# Reading the interface of a minibinder against a DUF3455 protein

The target is a DUF3455 domain-containing protein from Granulicella: MRISTYTALGLFVAMSTVVPAQSVEAPAGQHLVLTAEGRGVQIYRCDVKADVAAWTFVAPEAGLYVQEEKIGTHGAGPVWMHHDGSTVHGKLVQSLTAPVAGAIPWLLLKASETTGKGAFTPVAYIRRTDTKGGQADPAACDKEHAGTVSRVPYTATYSFYSATAK

The starting design is a helical minibinder of 64 residues: QEDDDKIIEELFQQLRELFEKLGADEFLLEEYMNQIRAAKKKDPEKAIKIARIYIENLRKKLKQ

This is the structural model for those sequences.
């Protein structure tokens, strides 16, 4: 009988935990219930300390649009507020560098709280994708501009998901 | 460049720890880190200075 090769060793090497593919996809079983365009600003403050200046992120401030109809707002929290009175708060799950240079990242968020009765009440996940703009210009913050607030335009697609099909 | 990358990753770890201690929103942390990454593409030394400012400000808040 020839050789019995015991390649058993090869390798637990495959045991390295694969870093999850950096993905901002909604989890399996989630159903899209609303897509809106975010149009607004990322707000920064120029902070100067020990002769070093930096933009400090403060908050987003955006309208949410379905086609050209404003259906809500987005702000600090982060929170999304629908004109029907429903709200959803998100907690970051995953971030992905945007393909457009200078754009804020694509995000997946899990709903941490919903309030009211309406479009956002059943929301379990939110995606921010297709981002453009929103980066503050580092050259505009120096010690002569301490305390300056910059409102940097951005657009994004916000997609809202629910575990329950409609 | 590789040394700057390593320093920046260490500063990101410090930022995460400070946000955790403050109970601060990780959405805000991601936006801070994004600003540092954007600065790094142009000027890694400035990105390090920016990150240290954020850390210093958060440490001051933690002591209040």
């Amino acid at each position: 009988m020839r050789i019995s090769t015991y390649t058993a060793l090869g390798l637990f090497v495959a045991m390295s935990t694969v870093v999850p593919a950096q993905s901002v996809e909604a989890p399996a079983g989630q159903h899209l219930v609303l897509t809106a365009e975010g149009r607004g600003v990322q707000i920064y403050r120029c902070d100067v300390k020990a002769d070093v200046a930096a933009w400090t992120f403060v908050a987003p401030e955006a309208g949410l649009y379905v086609q050209e109809e404003k259906i809500g707002t987005h702000g600090a929290g982060p929170v999304w507020m629908h004109h029907d009175g429903s709200t959803v708060h998100g907690k970051l799950v995953q971030s992905l560098t945007a393909p457009v240079a200078g754009a804020i990242p694509w995000l997946l968020l899990k709903a941490s709280e919903t309030t009211g009765k309406g479009a956002f009440t059943p929301v379990a996940y939110i995606r921010r994708t297709d981002t453009k703009g929103g980066q503050a210009d580092p050259a505009a913050c120096d010690k002569e501009h301490a305390g300056t607030v910059s409102r940097v335009p951005y657009t994004a697609t916000y997609s809202f998901y629910s575990a329950t099909a409609k | 460049q590789e040394d700057d990358d390593k320093i920046i990753e260490e500063l990101f770890q410090q930022l995460r720890e400070l946000f955790e201690k403050l109970g601060a929103d990780e959405f805000l942390l991601e936006e801070y880190m994004n600003q540092i990454r954007a600065a790094k593409k142009k000027d890694p030394e400035k990105a390090i200075k920016i990150a240290r400012i954020y850390i210093e400000n958060l440490r001051k808040k933690l002591k209040q």

The site lies largely on the target's strands and adjoining loops. Binder helix 2 meets nonpolar target residues such as F57, P60, P78, L92 and L107, along with polar Q42, S95 and R128. Binder helix 3 lies against the target's stretch from K49 to W55.

All structures and binding effects here are computed, not measured. Each mutant carries one swap and is compared with the template, the best design so far.

## Helix 3 and the approach to helix 2

Does I53->L weaken the interaction between the binder and the target? No, the predicted interaction tightens. In helix 3, I53 rests against target V52. Leucine keeps that contact and also reaches target K49, while the binder's own K49 gains a salt bridge to target D51. Leucine branches farther from the backbone, which may suit both this surface and the helix. L53 joins the template.

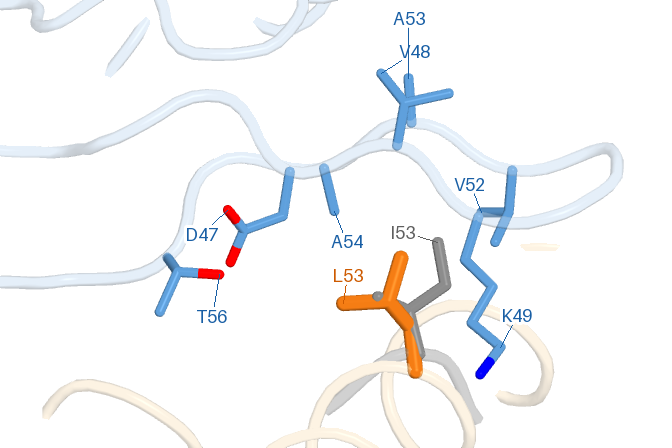
I53->L near target K49 and V52, with the old side chain gray, the new one orange and target residues blue. The close-ups each come from a single predicted structure, whose polar contacts are dashed; some don't hold up in repeat predictions, and the text doesn't count them.

Can you tell me whether binding gets worse or better with D25->E? Worse, the prediction says. D25, in the loop before helix 2, only grazes target G77, P78 and G90. The longer glutamate lies against G77 and hydrogen-bonds to its backbone. These contacts do not explain the loss, and the template keeps D25.

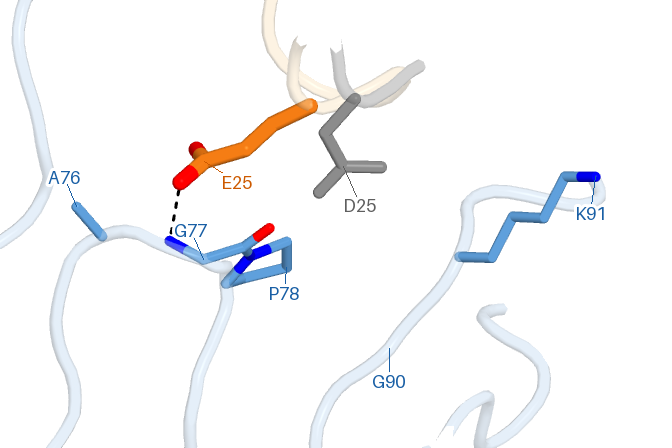
D25->E beside target G77, P78 and G90.

What happens to binding when the binder carries F27->K? Predicted binding deteriorates sharply. The F27 ring, on helix 2, sits against target F57, P60, P78 and L107, whereas the lysine mutant cannot be placed reliably. This nonpolar patch probably offers little to repay a charged group for shedding its water.

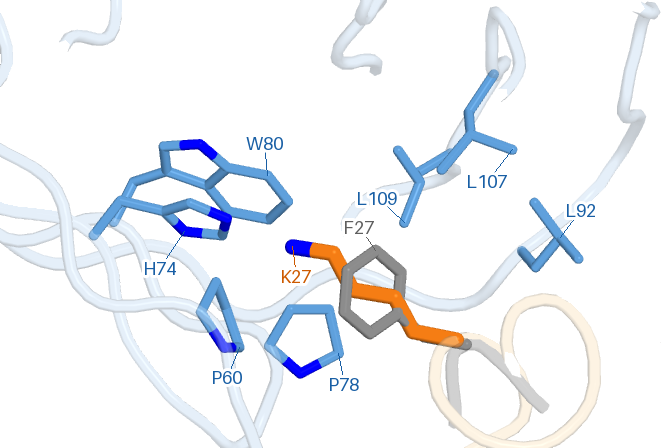
F27->K, laid onto the template's pose, near target P60, P78 and L107.

Suppose Y54->Q were present. Would this become a poorer binder? Yes, it is predicted to be a far poorer one. In helix 3, Y54 lies along target A54, W55 and T56 and hydrogen-bonds to the W55 backbone. With glutamine, no dependable bound arrangement emerges, so there are no new contacts to explain the result.

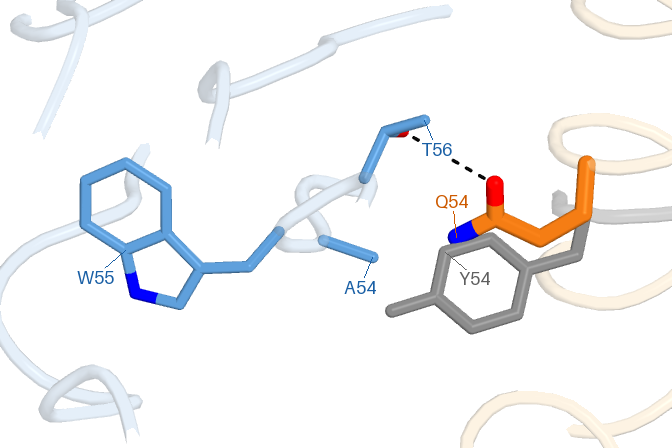
Y54->Q beside target A54, W55 and T56.

Should we prioritize Y54->K when choosing which binders to make? Yes, prioritize it; predicted binding rises greatly. Lysine gives up the tyrosine's contacts with target A54, W55 and T56 and finds no lasting partner. Elsewhere, binder E26 meets target L92, and binder Q35 gains hydrogen bonds to target Y44 and the A136 backbone. Binder N34 and Q35 lose their hydrogen bonds to target Q135, and binder Y32 leaves target T56.

The benefit may come from helix 2 settling differently. Removing the ring cannot be the whole explanation, since glutamine removes it too, and the contacts leave that difference unresolved. K54 is carried forward with L53.

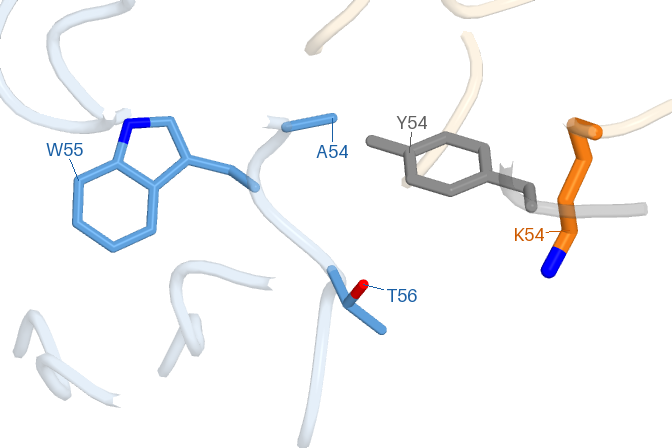
Y54->K beside target A54, W55 and T56.

Does L53->E weaken the interaction? Yes, it greatly weakens the modelled interaction. L53 touches target K49, A50 and V52, while the glutamate mutant has no reliable placement. Pairing an acid with target K49 looks attractive, but glutamate probably makes a poor cover for A50 and V52, and the nearby target D51 could repel it.

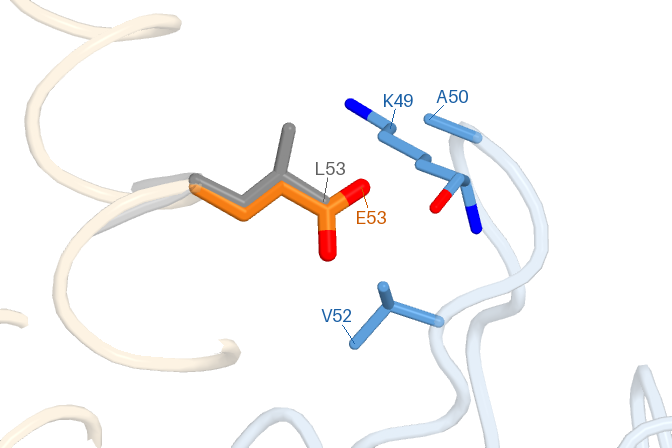
L53->E, laid onto the template's pose, near target K49, A50 and V52.

## Along the face of helix 2

Can you tell me whether binding gets worse or better with A38->H? Much worse, by the computation. Binder A38 fits its methyl group against target Q135 and P138. With histidine the bound structure becomes uncertain, plausibly because the ring needs more room than this close approach allows.

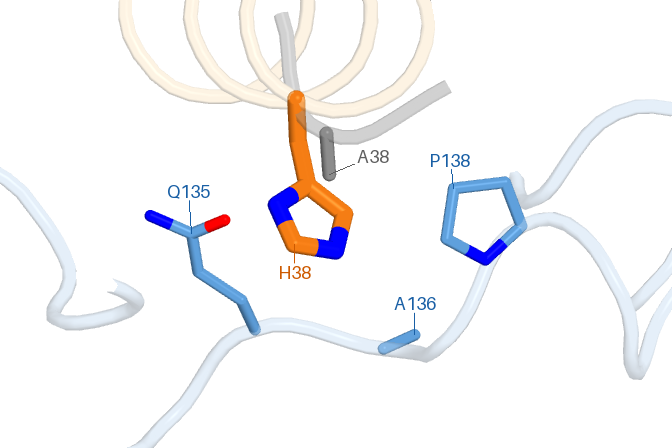
A38->H beside target Q135, A136 and P138.

What happens when the binder carries E31->G? Binding is expected to deteriorate badly. E31 hydrogen-bonds to target Q42, leans on F57 and forms a salt bridge with R128. Glycine has no side chain for these jobs and tends to loosen a helix. Either could explain why the mutant finds no convincing position on the target.

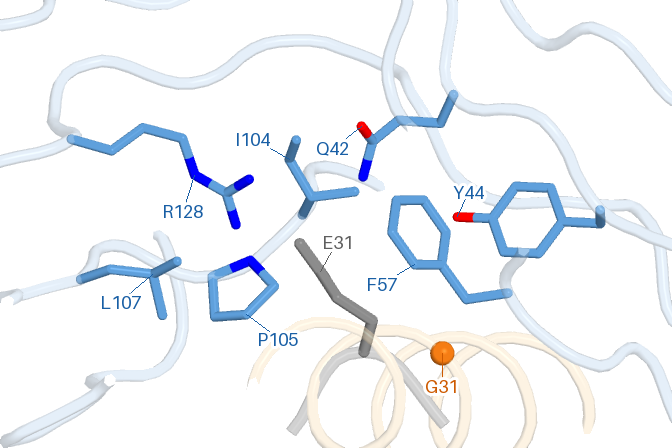
E31->G near target Q42, F57 and R128.

Suppose E31->D were present instead. Would this become a poorer binder? Yes, a far poorer one in the prediction, with no trustworthy bound structure. Aspartate keeps the charge but is one methylene shorter. The inference is that reach matters as well as charge in meeting target Q42 and R128 together.

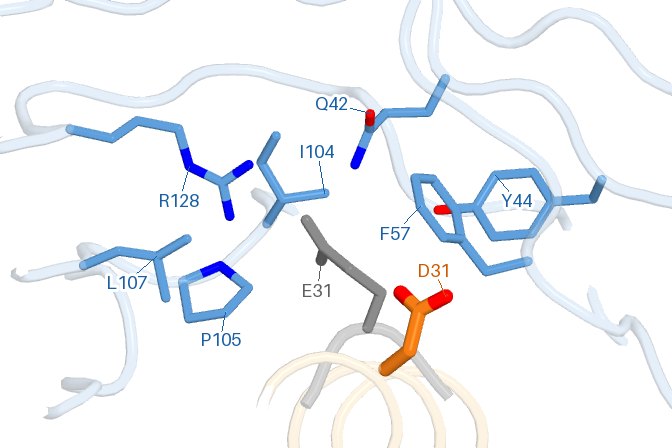
E31->D near target Q42, F57 and R128.

Should we prioritize A38->Y? No, deprioritize it; computed binding falls steeply. Alanine's contact with target Q135 and P138 gives way to an uncertain complex. Tyrosine can stack well on proline, but here, as with histidine, there is probably too little space for a ring.

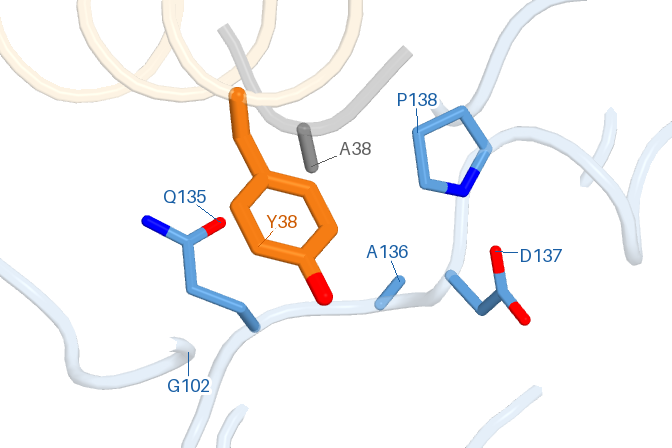
A38->Y beside target Q135, A136, D137 and P138.

Does F27->H weaken the interaction? Yes, the predicted weakening is large. In this template F27 touches target F57, P78 and L107, and the histidine mutant cannot be positioned with confidence. Histidine is aromatic, but it is smaller and more polar, which likely makes it a poor match for this oily surface.

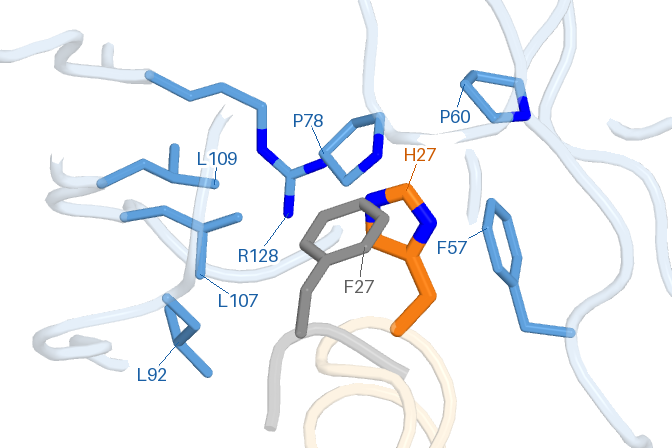
F27->H among target F57, P78 and L107.

And with F27->G, does binding get worse or better? Far worse, as modelled, and the binder's position is again unresolved. Glycine removes the whole side chain that covers target F57, P78 and L107. It adds no charge, so the loss suggests that the covering itself matters, though a more flexible helix may contribute.

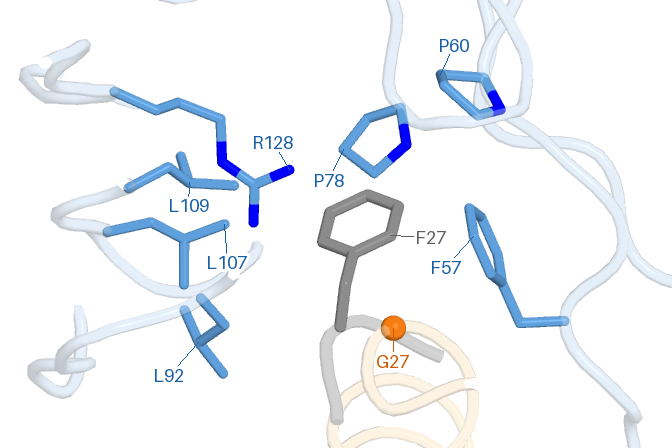
F27->G, laid onto the template's pose, among target F57, P78 and L107.

What happens when the binder carries E31->P? Predicted binding deteriorates severely, and no reliable complex emerges. Proline cannot reproduce glutamate's bonds to target Q42 and R128. It also lacks the backbone NH that a helix uses, so it may distort helix 2 as well.

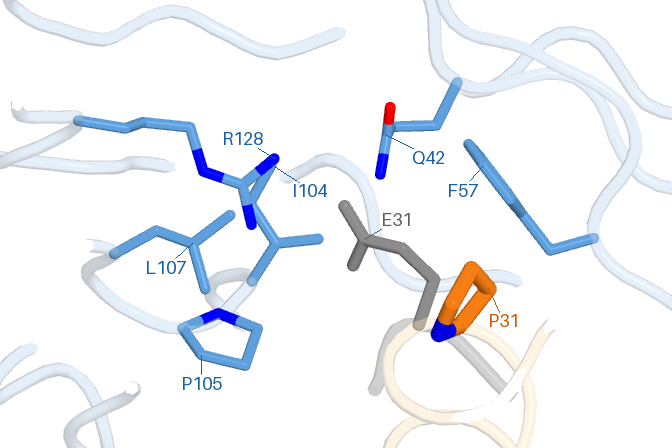
E31->P, laid onto the template's pose, near target Q42, F57 and R128.

Suppose A38->E were present. Would this become a poorer binder? Yes, we should expect a much poorer one. Alanine nestles against target Q135 and P138, but glutamate leaves the binder without a clear placement. A flexible acid fares like the rings, which points to size as the likely common problem. A38 stays.

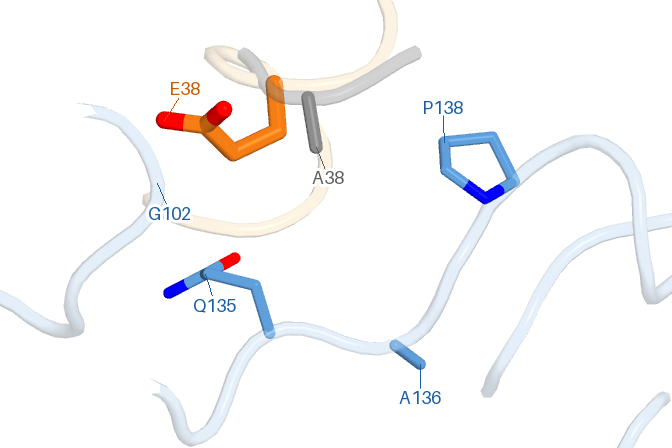
A38->E beside target Q135, A136 and P138.

## Helix 2 around target F57 and L92

Should we prioritize Y32->Q? Yes, prioritize it; predicted binding rises. In the template, Y32 only brushes target W55 and F57, whereas glutamine hydrogen-bonds to the backbone of both. Its amide can donate and accept, which probably suits exposed backbone groups on this strand. Binder F27 also regains target P60, and binder K46 hydrogen-bonds to the target A53 backbone, although binder L53 loses target K49. Q32 joins L53 and K54 in the template.

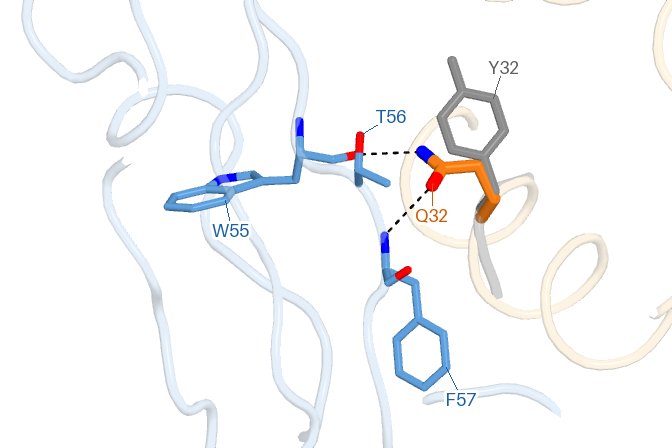
Y32->Q beside target W55, T56 and F57.

Does E31->T weaken the interaction? Yes, the computed interaction is far weaker. Threonine still touches target F57, but the hydrogen bond to Q42 and the salt bridge to R128 are gone. Binder F27 loses target P60, binder L28 loses target F57, and binder Q35 loses its bond to the target A136 backbone.

New contacts do not make up for this: binder N34 with target Q135, binder Q35 with target W55, and binder K46 with the target C141 backbone. Together with the glycine, aspartate and proline mutants, this suggests that glutamate's long acidic side chain anchors helix 2.

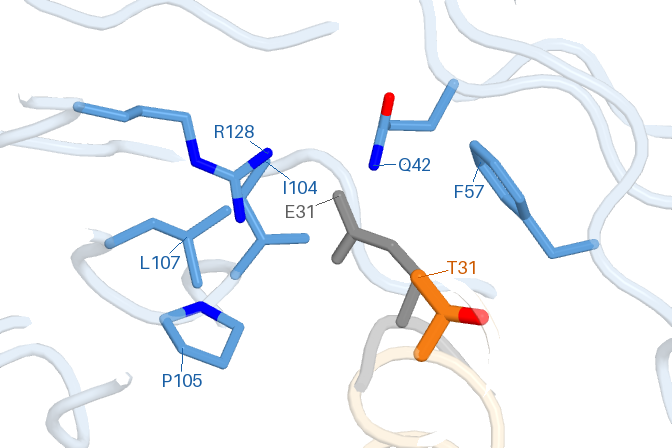
E31->T near target Q42, F57 and R128.

Can you tell me whether binding gets worse or better with F27->Y? Most likely neither; predicted binding is about level. Tyrosine keeps the contacts with target F57, P78 and L107, though not P60. Its six-membered ring apparently does much the same work, with no evident profit from the hydroxyl. The template keeps F27.

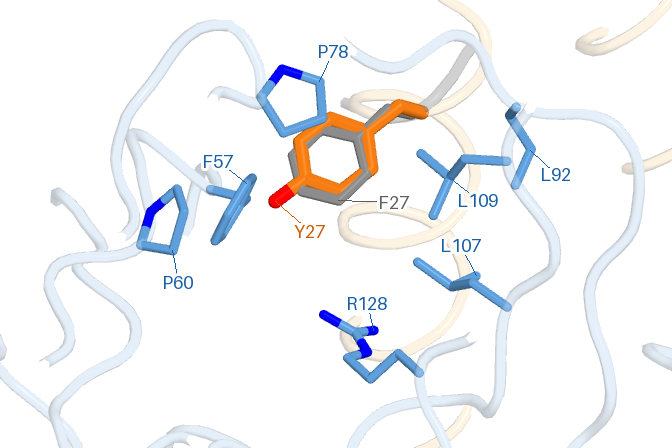
F27->Y among target F57, P60, P78 and L107.

What happens when the binder carries F27->I? Modelled binding deteriorates. Isoleucine keeps target P78 but trades F57, P60 and L107 for L92 and L109, and binder I50 loses target V52. The setback is milder than with lysine, histidine or glycine. Nonpolar bulk therefore seems to help, while a broad, flat ring spans the patch better than a branched chain.

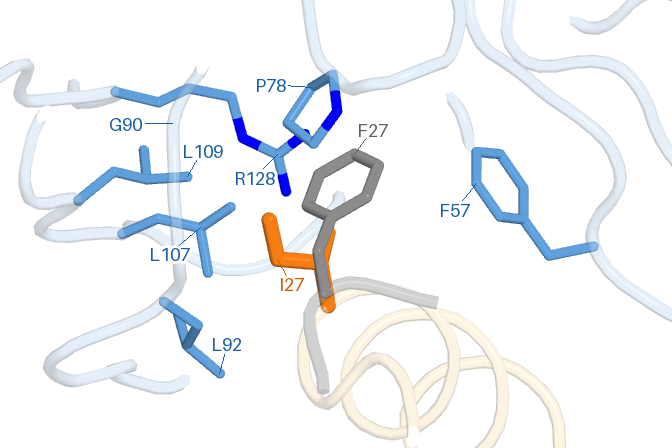
F27->I among target F57, P78, L92, L107 and L109.

Suppose E26->Q were present. Would this become a poorer binder? No, it is predicted to be about as good as before. Both side chains rest on target L92, although binder F27 slips off target P60 in the mutant. The L92 contact probably depends on the methylene groups they share more than on charge. E26 stays.

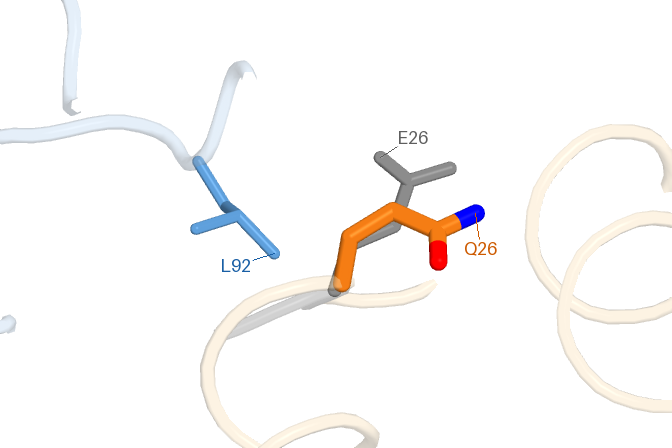
E26->Q beside target L92.

## The whole interface

The best design carries Y32->Q/I53->L/Y54->K, with a confidently modelled interface and far better predicted binding than the start. Its sequence is: QEDDDKIIEELFQQLRELFEKLGADEFLLEEQMNQIRAAKKKDPEKAIKIARLKIENLRKKLKQ

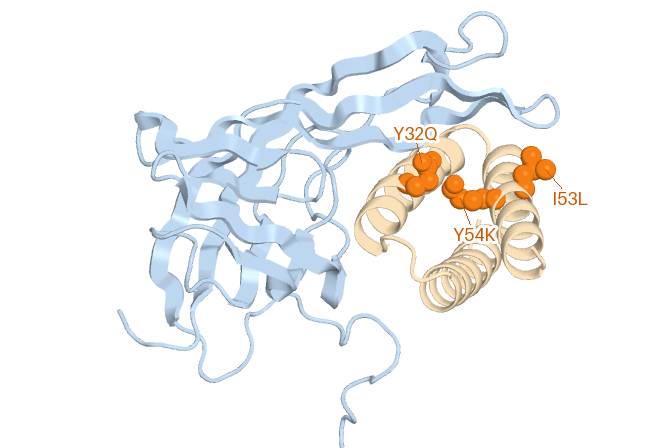
The final complex, with the target pale blue, the binder pale orange and the side chains that differ from the start as orange spheres.

So what does this target want from a binder? On helix 2, the predictions favor phenylalanine or tyrosine at 27 over target F57, P78 and L107, and glutamate at 31 to reach target Q42 and R128. They favor glutamine at 32 for the backbone of target W55 and F57, and a small alanine at 38 against target Q135 and P138. Position 26 accepts either glutamate or glutamine.

On helix 3, they favor leucine at 53 against target A50 and V52. At 54 they prefer lysine to tyrosine and glutamine, even though it has no steady partner on the target.

The predictions argue against lysine, histidine, glycine and, less strongly, isoleucine at 27. They also disfavor shortening or removing the acid at 31, adding bulk at 38, and placing glutamate at 25 or 53.